# Side-chain variants of a minibinder against an Oligella sigma-70 factor

A protein surface that mixes exposed aliphatic and aromatic groups with charged ones poses a chemical problem: a binder must cover the nonpolar groups without leaving polar groups stripped of water and unpaired. The target here, a sigma-70 family RNA polymerase sigma factor from Oligella (possibly a single domain of it), presented such a surface to a 92-residue minibinder. All structures and binding effects described below were predicted, and none was measured.

Target sequence: MSYINARLEQWAEYVTKQNLVAIGSRRLRCGGMKLYRQEVEAERLTWVKRTHRAVLSLEPELRDVVQLRYLFAWKLQAICEYYGVVESTVSRRLEKARYLIADYFEEERAEV

Starting binder sequence: MTYEDFKNVIKKLLKMPKTFEGLKESIELLQQLKIDDERLKELLEEAKNEDDKEKMAEIIDKMMEEVKDSSDMLKNLALFVKARFNKIVLMQ

This is the structural model for those sequences.
């Protein structure tokens, strides 16, 4: 499950910090494979898109909790106050979300 | 702007459509908050009226820079706009 957290953190980094329009333009202008580093960035973007699709597949409550925690960096206490629940409930929702995202990745891979 | 008003607006924004039209509606909703940063208010208006993706990305990055040393609420406001814009671009 730690690799799912890393995927969500990478997705969050791209969505909150990167200029995705500029990244897309660099890929279009290059046209061909230039360097190993360009392939690594393209693979990272591919994974970010896969992760985003997985997050969109979640039930609305789980999708919202993932966004509050990973995109907006709300502390668990703030999320608890928002929903009127205890921390263990938020933690279990996040664990369920990560499990379902992992399941989504395995299903997506099997269909290729 | 109160913390409760901010939270209630964020809840509504999380449910809005993930299109550029939905983003502009989200910006309109954010503009209803009592924002005491005049430059941020100007940038929100500019983004609402911008149709070019490269120019909108630049405006949004100016928002992120404007709020860098501001309150958590203002940082989250700019962050919401950035994240919503990038999610739209990501799915194109």
């Amino acid at each position: 499950m730690s690799y799912i957290n890393a995927r969500l953190e990478q997705w969050a980094e791209y969505v909150t910090k990167q200029n995705l329009v500029a990244i897309g333009s660099r890929r279009l202008r290059c046209g061909g494979m230039k360097l190993y580093r360009q392939e690594v960035e393209a693979e990272r973007l591919t994974w970010v898109k896969r992760t985003h699709r997985a997050v969109l597949s979640l039930e609305p409550e789980l999708r919202d909790v993932v966004q509050l925690r990973y995109l907006f960096a709300w502390k668990l206490q703030a999320i608890c106050e928002y929903y009127g629940v205890v921390e263990s409930t938020v933690s279990r929702r996040l664990e369920k979300a990560r499990y379902l995202i992992a399941d989504y990745f395995e299903e997506e891979r099997a269909e290729v | 702007m109160t913390y409760e008003d901010f939270k209630n607006v964020i809840k509504k924004l999380l449910k809005m459509p993930k299109t550029f039209e939905g983003l502009k509606e989200s910006i309109e909703l954010l503009q209803q908050l009592k924002i005491d940063d005049e430059r941020l208010k100007e940038l929100l208006e500019e983004a609402k009226n911008e149709d070019d993706k490269e120019k909108m990305a630049e405006i949004i990055d100016k928002m992120m820079e404007e709020v860098k040393d501001s309150s958590d609420m203002l940082k989250n406001l700019a962050l919401f706009v950035k994240a919503r814009f990038n999610k739209i671009v990501l799915m194109q």

Each mutation was made in the reference, meaning the best binder up to that point, and judged against it.

## A57L

For A57L, predicted binding was far lower than for the starting design. A57, in binder helix 4, had only grazed target N19 and V21, and the variant could not be placed reliably on the target. Leucine may have been too bulky for the space beside these residues.

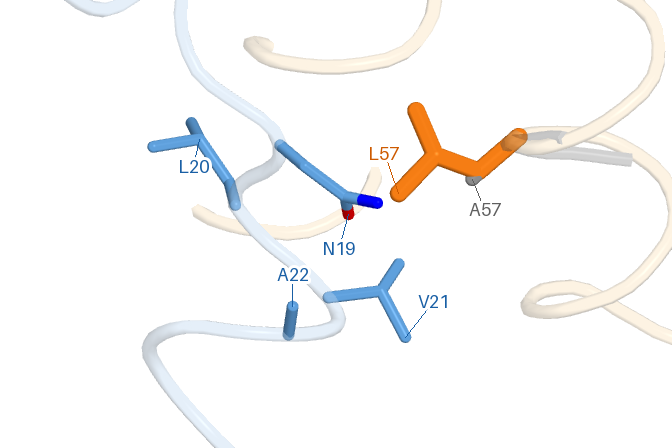
A57L laid onto the earlier design's pose, with the old side chain in gray, the new one in orange and target N19, L20, V21 and A22 in blue. Throughout, dashed lines are the polar contacts of just the one model drawn; some don't hold up in repeat predictions, and the text doesn't count them.

## L79S

What L79S did was reduce predicted binding sharply. L79, in binder helix 5, had rested against target T16 and F72, whereas serine gave no dependable binding mode. A small hydroxyl side chain probably could not replace leucine's nonpolar cover of the aromatic ring.

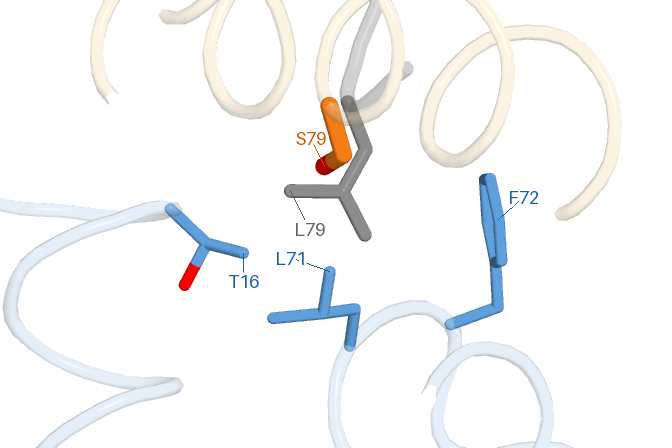
L79S with target T16, L71 and F72.

## F85H

F85H seemed to diminish modelled affinity greatly. F85, in binder helix 5, had covered target V21, and with histidine the arrangement of the complex became uncertain. The smaller, more polar ring was presumably a poor partner for valine's methyl groups.

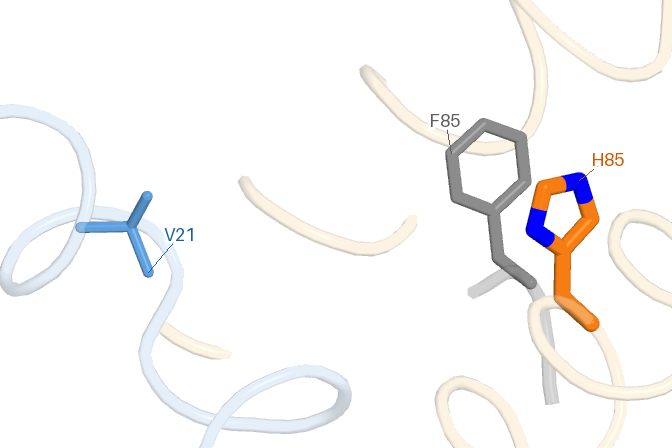
F85H with target V21.

## E54D

Here E54D lowered computed binding by a wide margin. E54, in binder helix 4, had also lain against target V21, and no trustworthy complex emerged for the variant. Aspartate kept the charge but was a methylene shorter, suggesting that glutamate's reach or greater helix preference mattered.

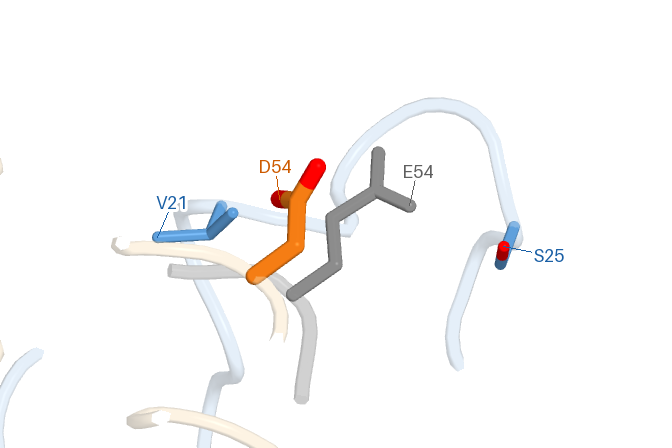
E54D with target V21 and S25.

## F85P

For F85P, expected binding was much lower. The ring that had met target V21 was gone, and the binder's placement was unresolved. Proline also lacks a backbone amide hydrogen and may have distorted helix 5.

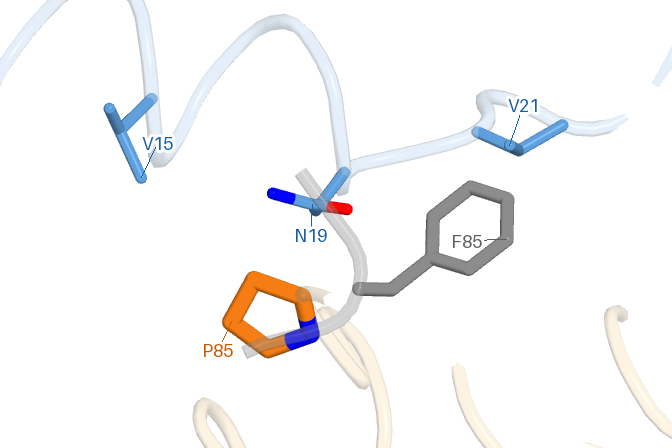
F85P with target V15, N19 and V21.

## K15R

The effect of K15R was to boost predicted binding, and this variant became the reference. K15, in binder helix 1, had made no persistent target contact, whereas arginine formed a salt bridge with target D64. Its longer side chain and planar guanidinium group probably engaged the carboxylate more readily. Elsewhere, binder A83 met target F72, while binder K18 lost both its contact with target L56 and its proximity to the like-charged target R63.

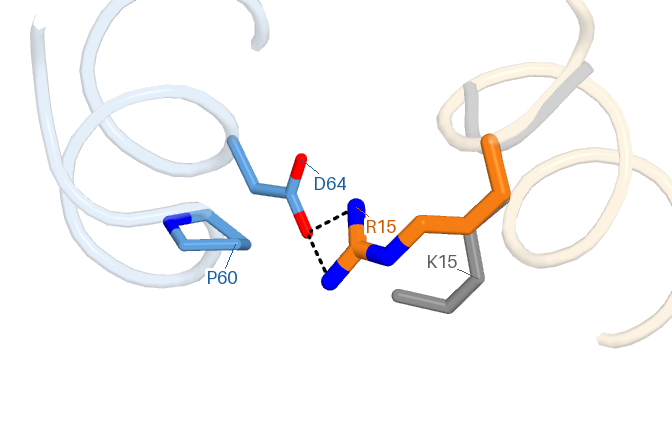
K15R with target P60 and D64.

## F85Y

F85Y appeared to diminish predicted affinity severely relative to the K15R reference, leaving no well-defined complex. Tyrosine retained the ring that had covered target V21, but its hydroxyl may have been crowded or costly to bury. Together with histidine and proline, it pointed to a need for a wholly nonpolar ring in an intact helix.

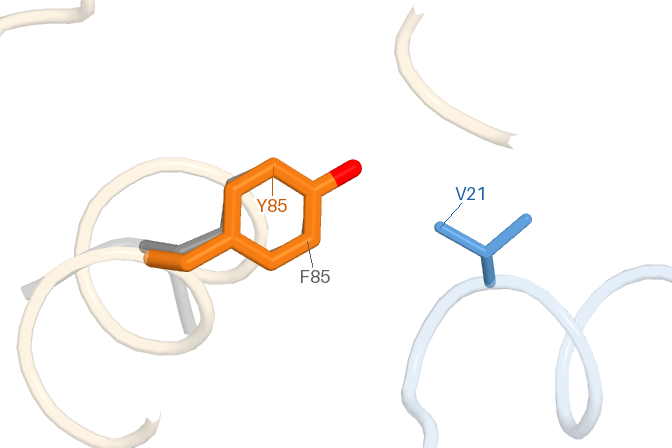
F85Y with target V21.

## L90D

Here L90D lowered modelled binding drastically. L90, near the end of binder helix 5, had nestled among target L20, V48, K49 and H52, and the variant had no credible bound orientation. Despite the nearby lysine, this pocket apparently called for hydrocarbon, and a short carboxylate would be costly to desolvate there.

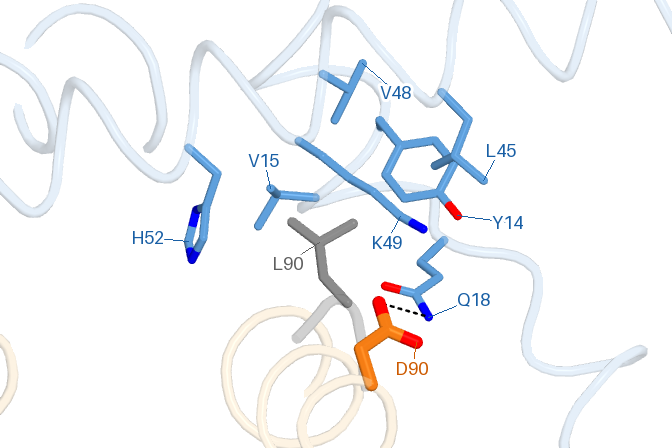
L90D with target Y14, V15, Q18, L45, V48, K49 and H52.

## K53G

For K53G, computed binding was lower. Position 53, in binder helix 4, only brushed target V21 before and after, so its own contacts did not explain the decline. Glycine may have loosened the helix. A hydrogen bond from binder K82 to the backbone of target Q18 also disappeared.

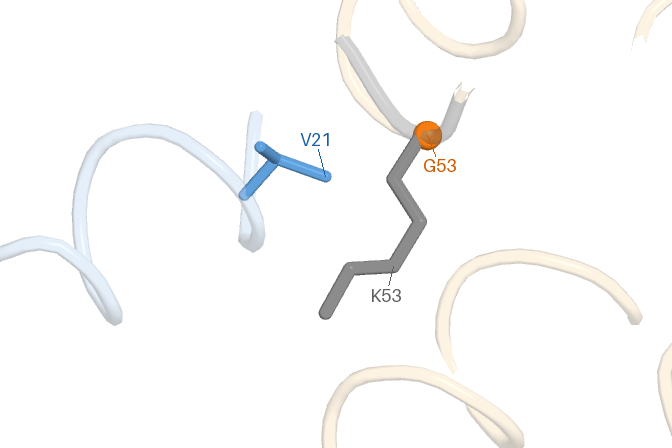
K53G with target V21.

## K48R

What K48R did, essentially, was leave predicted binding as it was, and it was not retained. Neither side chain at this position in binder helix 3 engaged the target consistently, and the charge was conserved. The bond from binder K82 to target Q18 was lost here too, which argued against that loss alone explaining the K53G result.

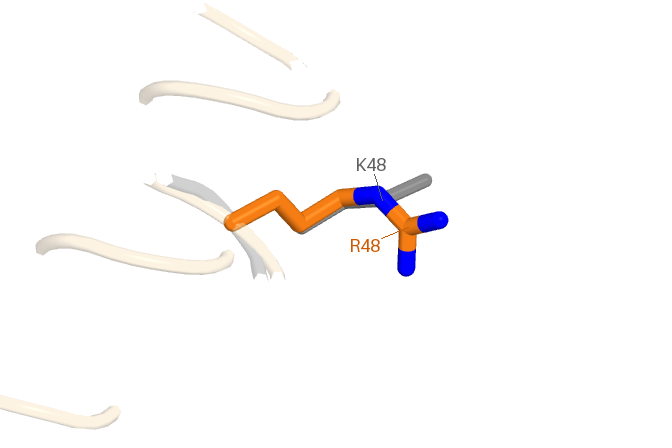
K48R, with no target residue close enough to be drawn.

## I10F

I10F seemed to enhance modelled affinity and joined K15R in the reference. I10, in binder helix 1, had scarcely reached target L68 and Y82, whereas phenylalanine settled against target L68, F72 and W74. The larger ring probably filled this hydrophobic, aromatic patch more completely. Meanwhile, binder K18 returned to target L56 and R63, and binder E54 and A83 lost their respective contacts with target V21 and F72.

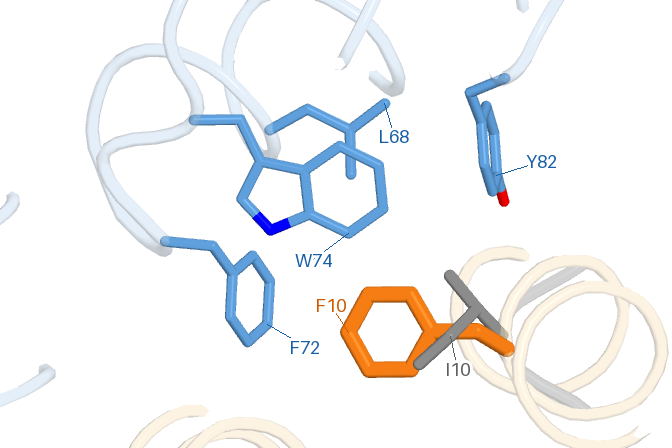
I10F with target L68, F72, W74 and Y82.

## F10L

Here F10L lowered predicted binding, so phenylalanine stayed. Leucine kept the contact with target W74 but not those with L68 and F72, and binder F6 also parted from W74. Contacts gained by binder E54 with target V21 and by binder N76 with target F72 evidently did not compensate. Both isoleucine and leucine thus trailed phenylalanine, implying that size or ring shape mattered beyond hydrophobicity.

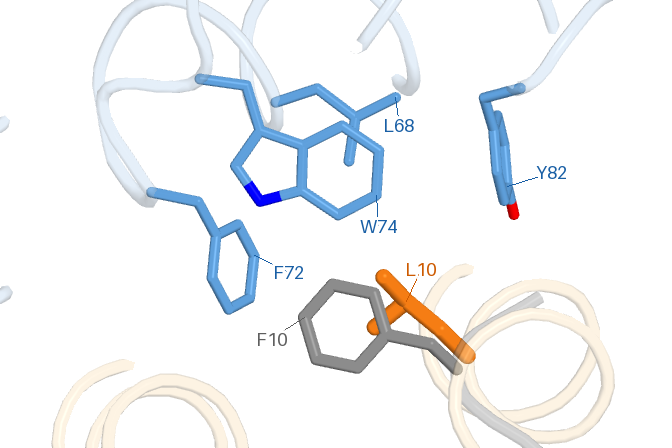
F10L with target L68, F72, W74 and Y82.

## K18Y

For K18Y, expected binding was higher, and the mutation was carried forward with I10F/K15R. K18, in the binder loop after helix 1, had touched target L56 while holding a positive charge near target R63. Tyrosine preserved the L56 contact, removed the likely repulsion and formed a hydrogen bond with target Q67, any of which may have helped. Binder L14 and E54 also gained contacts with target F72 and V21, respectively, although binder N86 lost its hydrogen bond to the backbone of target Y14.

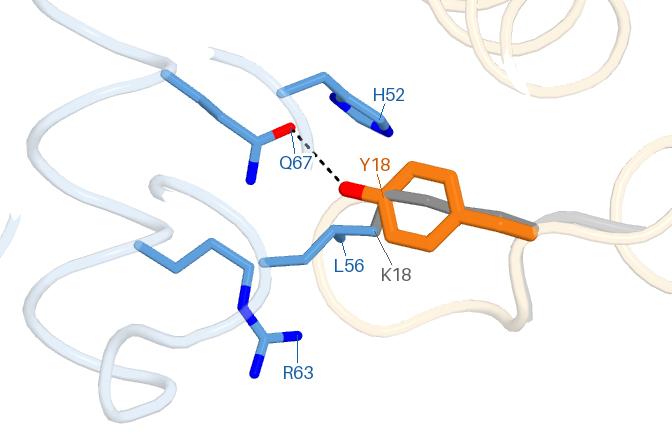
K18Y with target H52, L56, R63 and Q67.

## V89I

The net effect of V89I was to leave computed binding about where it had been, and valine was kept. Either residue, in binder helix 5, lay against target L20 and V21. Both are nonpolar and β-branched, and the extra carbon was apparently accommodated without finding a new partner.

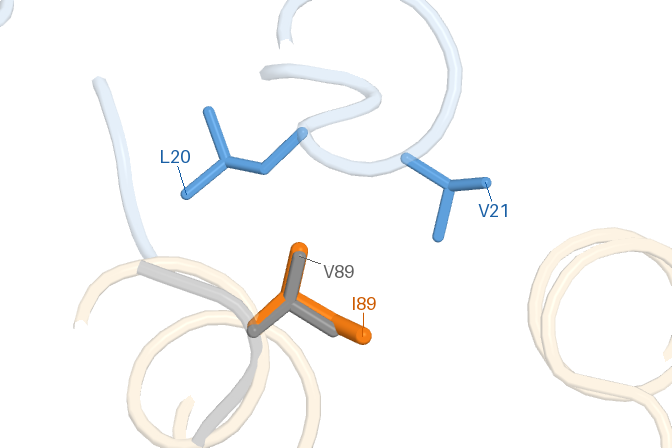
V89I with target L20 and V21.

## K82S

K82S seemed to diminish predicted affinity. K82, in binder helix 5, had stretched along target T16 and K17, whereas serine made only glancing contact with target V15 and T16. Binder A83 also lost contact with V15. Lysine's value probably lay in its long hydrocarbon stem, since it formed no salt bridge with the target.

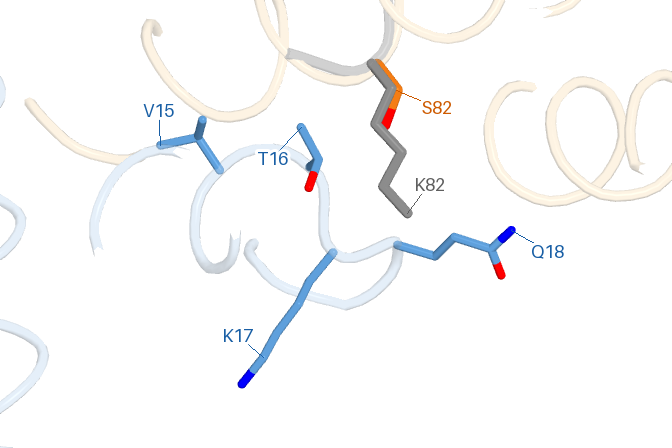
K82S with target V15, T16, K17 and Q18.

## K87Q

Here K87Q raised modelled binding and was retained. At this position in binder helix 5, both lysine and glutamine contacted target V15 and H52 and hydrogen-bonded to target Q67, so the contacts did not account for the gain. A neutral amide may have made the same interactions at a lower desolvation cost. The contact between binder A83 and target V15 was lost here as well, suggesting that it was dispensable.

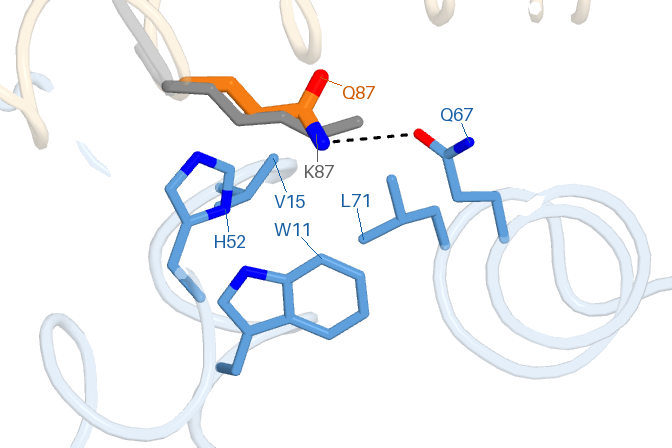
K87Q with target W11, V15, H52, Q67 and L71.

## I10F/K15R/K18Y/K87Q

The best design overall combined I10F/K15R/K18Y/K87Q. It was predicted to bind far better than the starting design, and its interface was modelled with confidence.

Final binder sequence: MTYEDFKNVFKKLLRMPYTFEGLKESIELLQQLKIDDERLKELLEEAKNEDDKEKMAEIIDKMMEEVKDSSDMLKNLALFVKARFNQIVLMQ

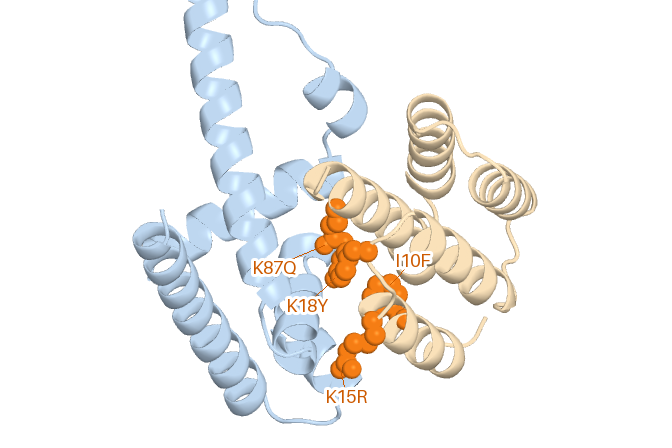
The whole final complex, with the target in pale blue, the binder in pale orange and the I10F/K15R/K18Y/K87Q side chains as orange spheres.

The predictions favored an interface carried mainly by binder helices 1 and 5, with closely fitted nonpolar side chains. The target patch of L68, F72 and W74 was best served by an aromatic ring at binder position 10, supported by F6, L14, L79 and F80. Target V21 favored phenylalanine at binder position 85 and accepted valine or isoleucine at 89, with alanine at 57 and glutamate at 54 preferred nearby. The pocket formed by target L20, V48, K49 and H52 suited leucine at binder position 90.

Among the binder's polar positions, the predictions favored arginine at 15 opposite target D64, a long side chain at 82, and neutral hydrogen-bonding residues at 18 and 87 around target Q67. Binder N76 and N86 bonded to target W74 and the target backbone, respectively, but were never varied. The changes to avoid, as modelled, were added polarity at 79, 85 or 90, extra bulk at 57, shorter side chains at 54 or 82, positive charge beside target R63, and glycine at 53 or proline at 85 within the binder's helices.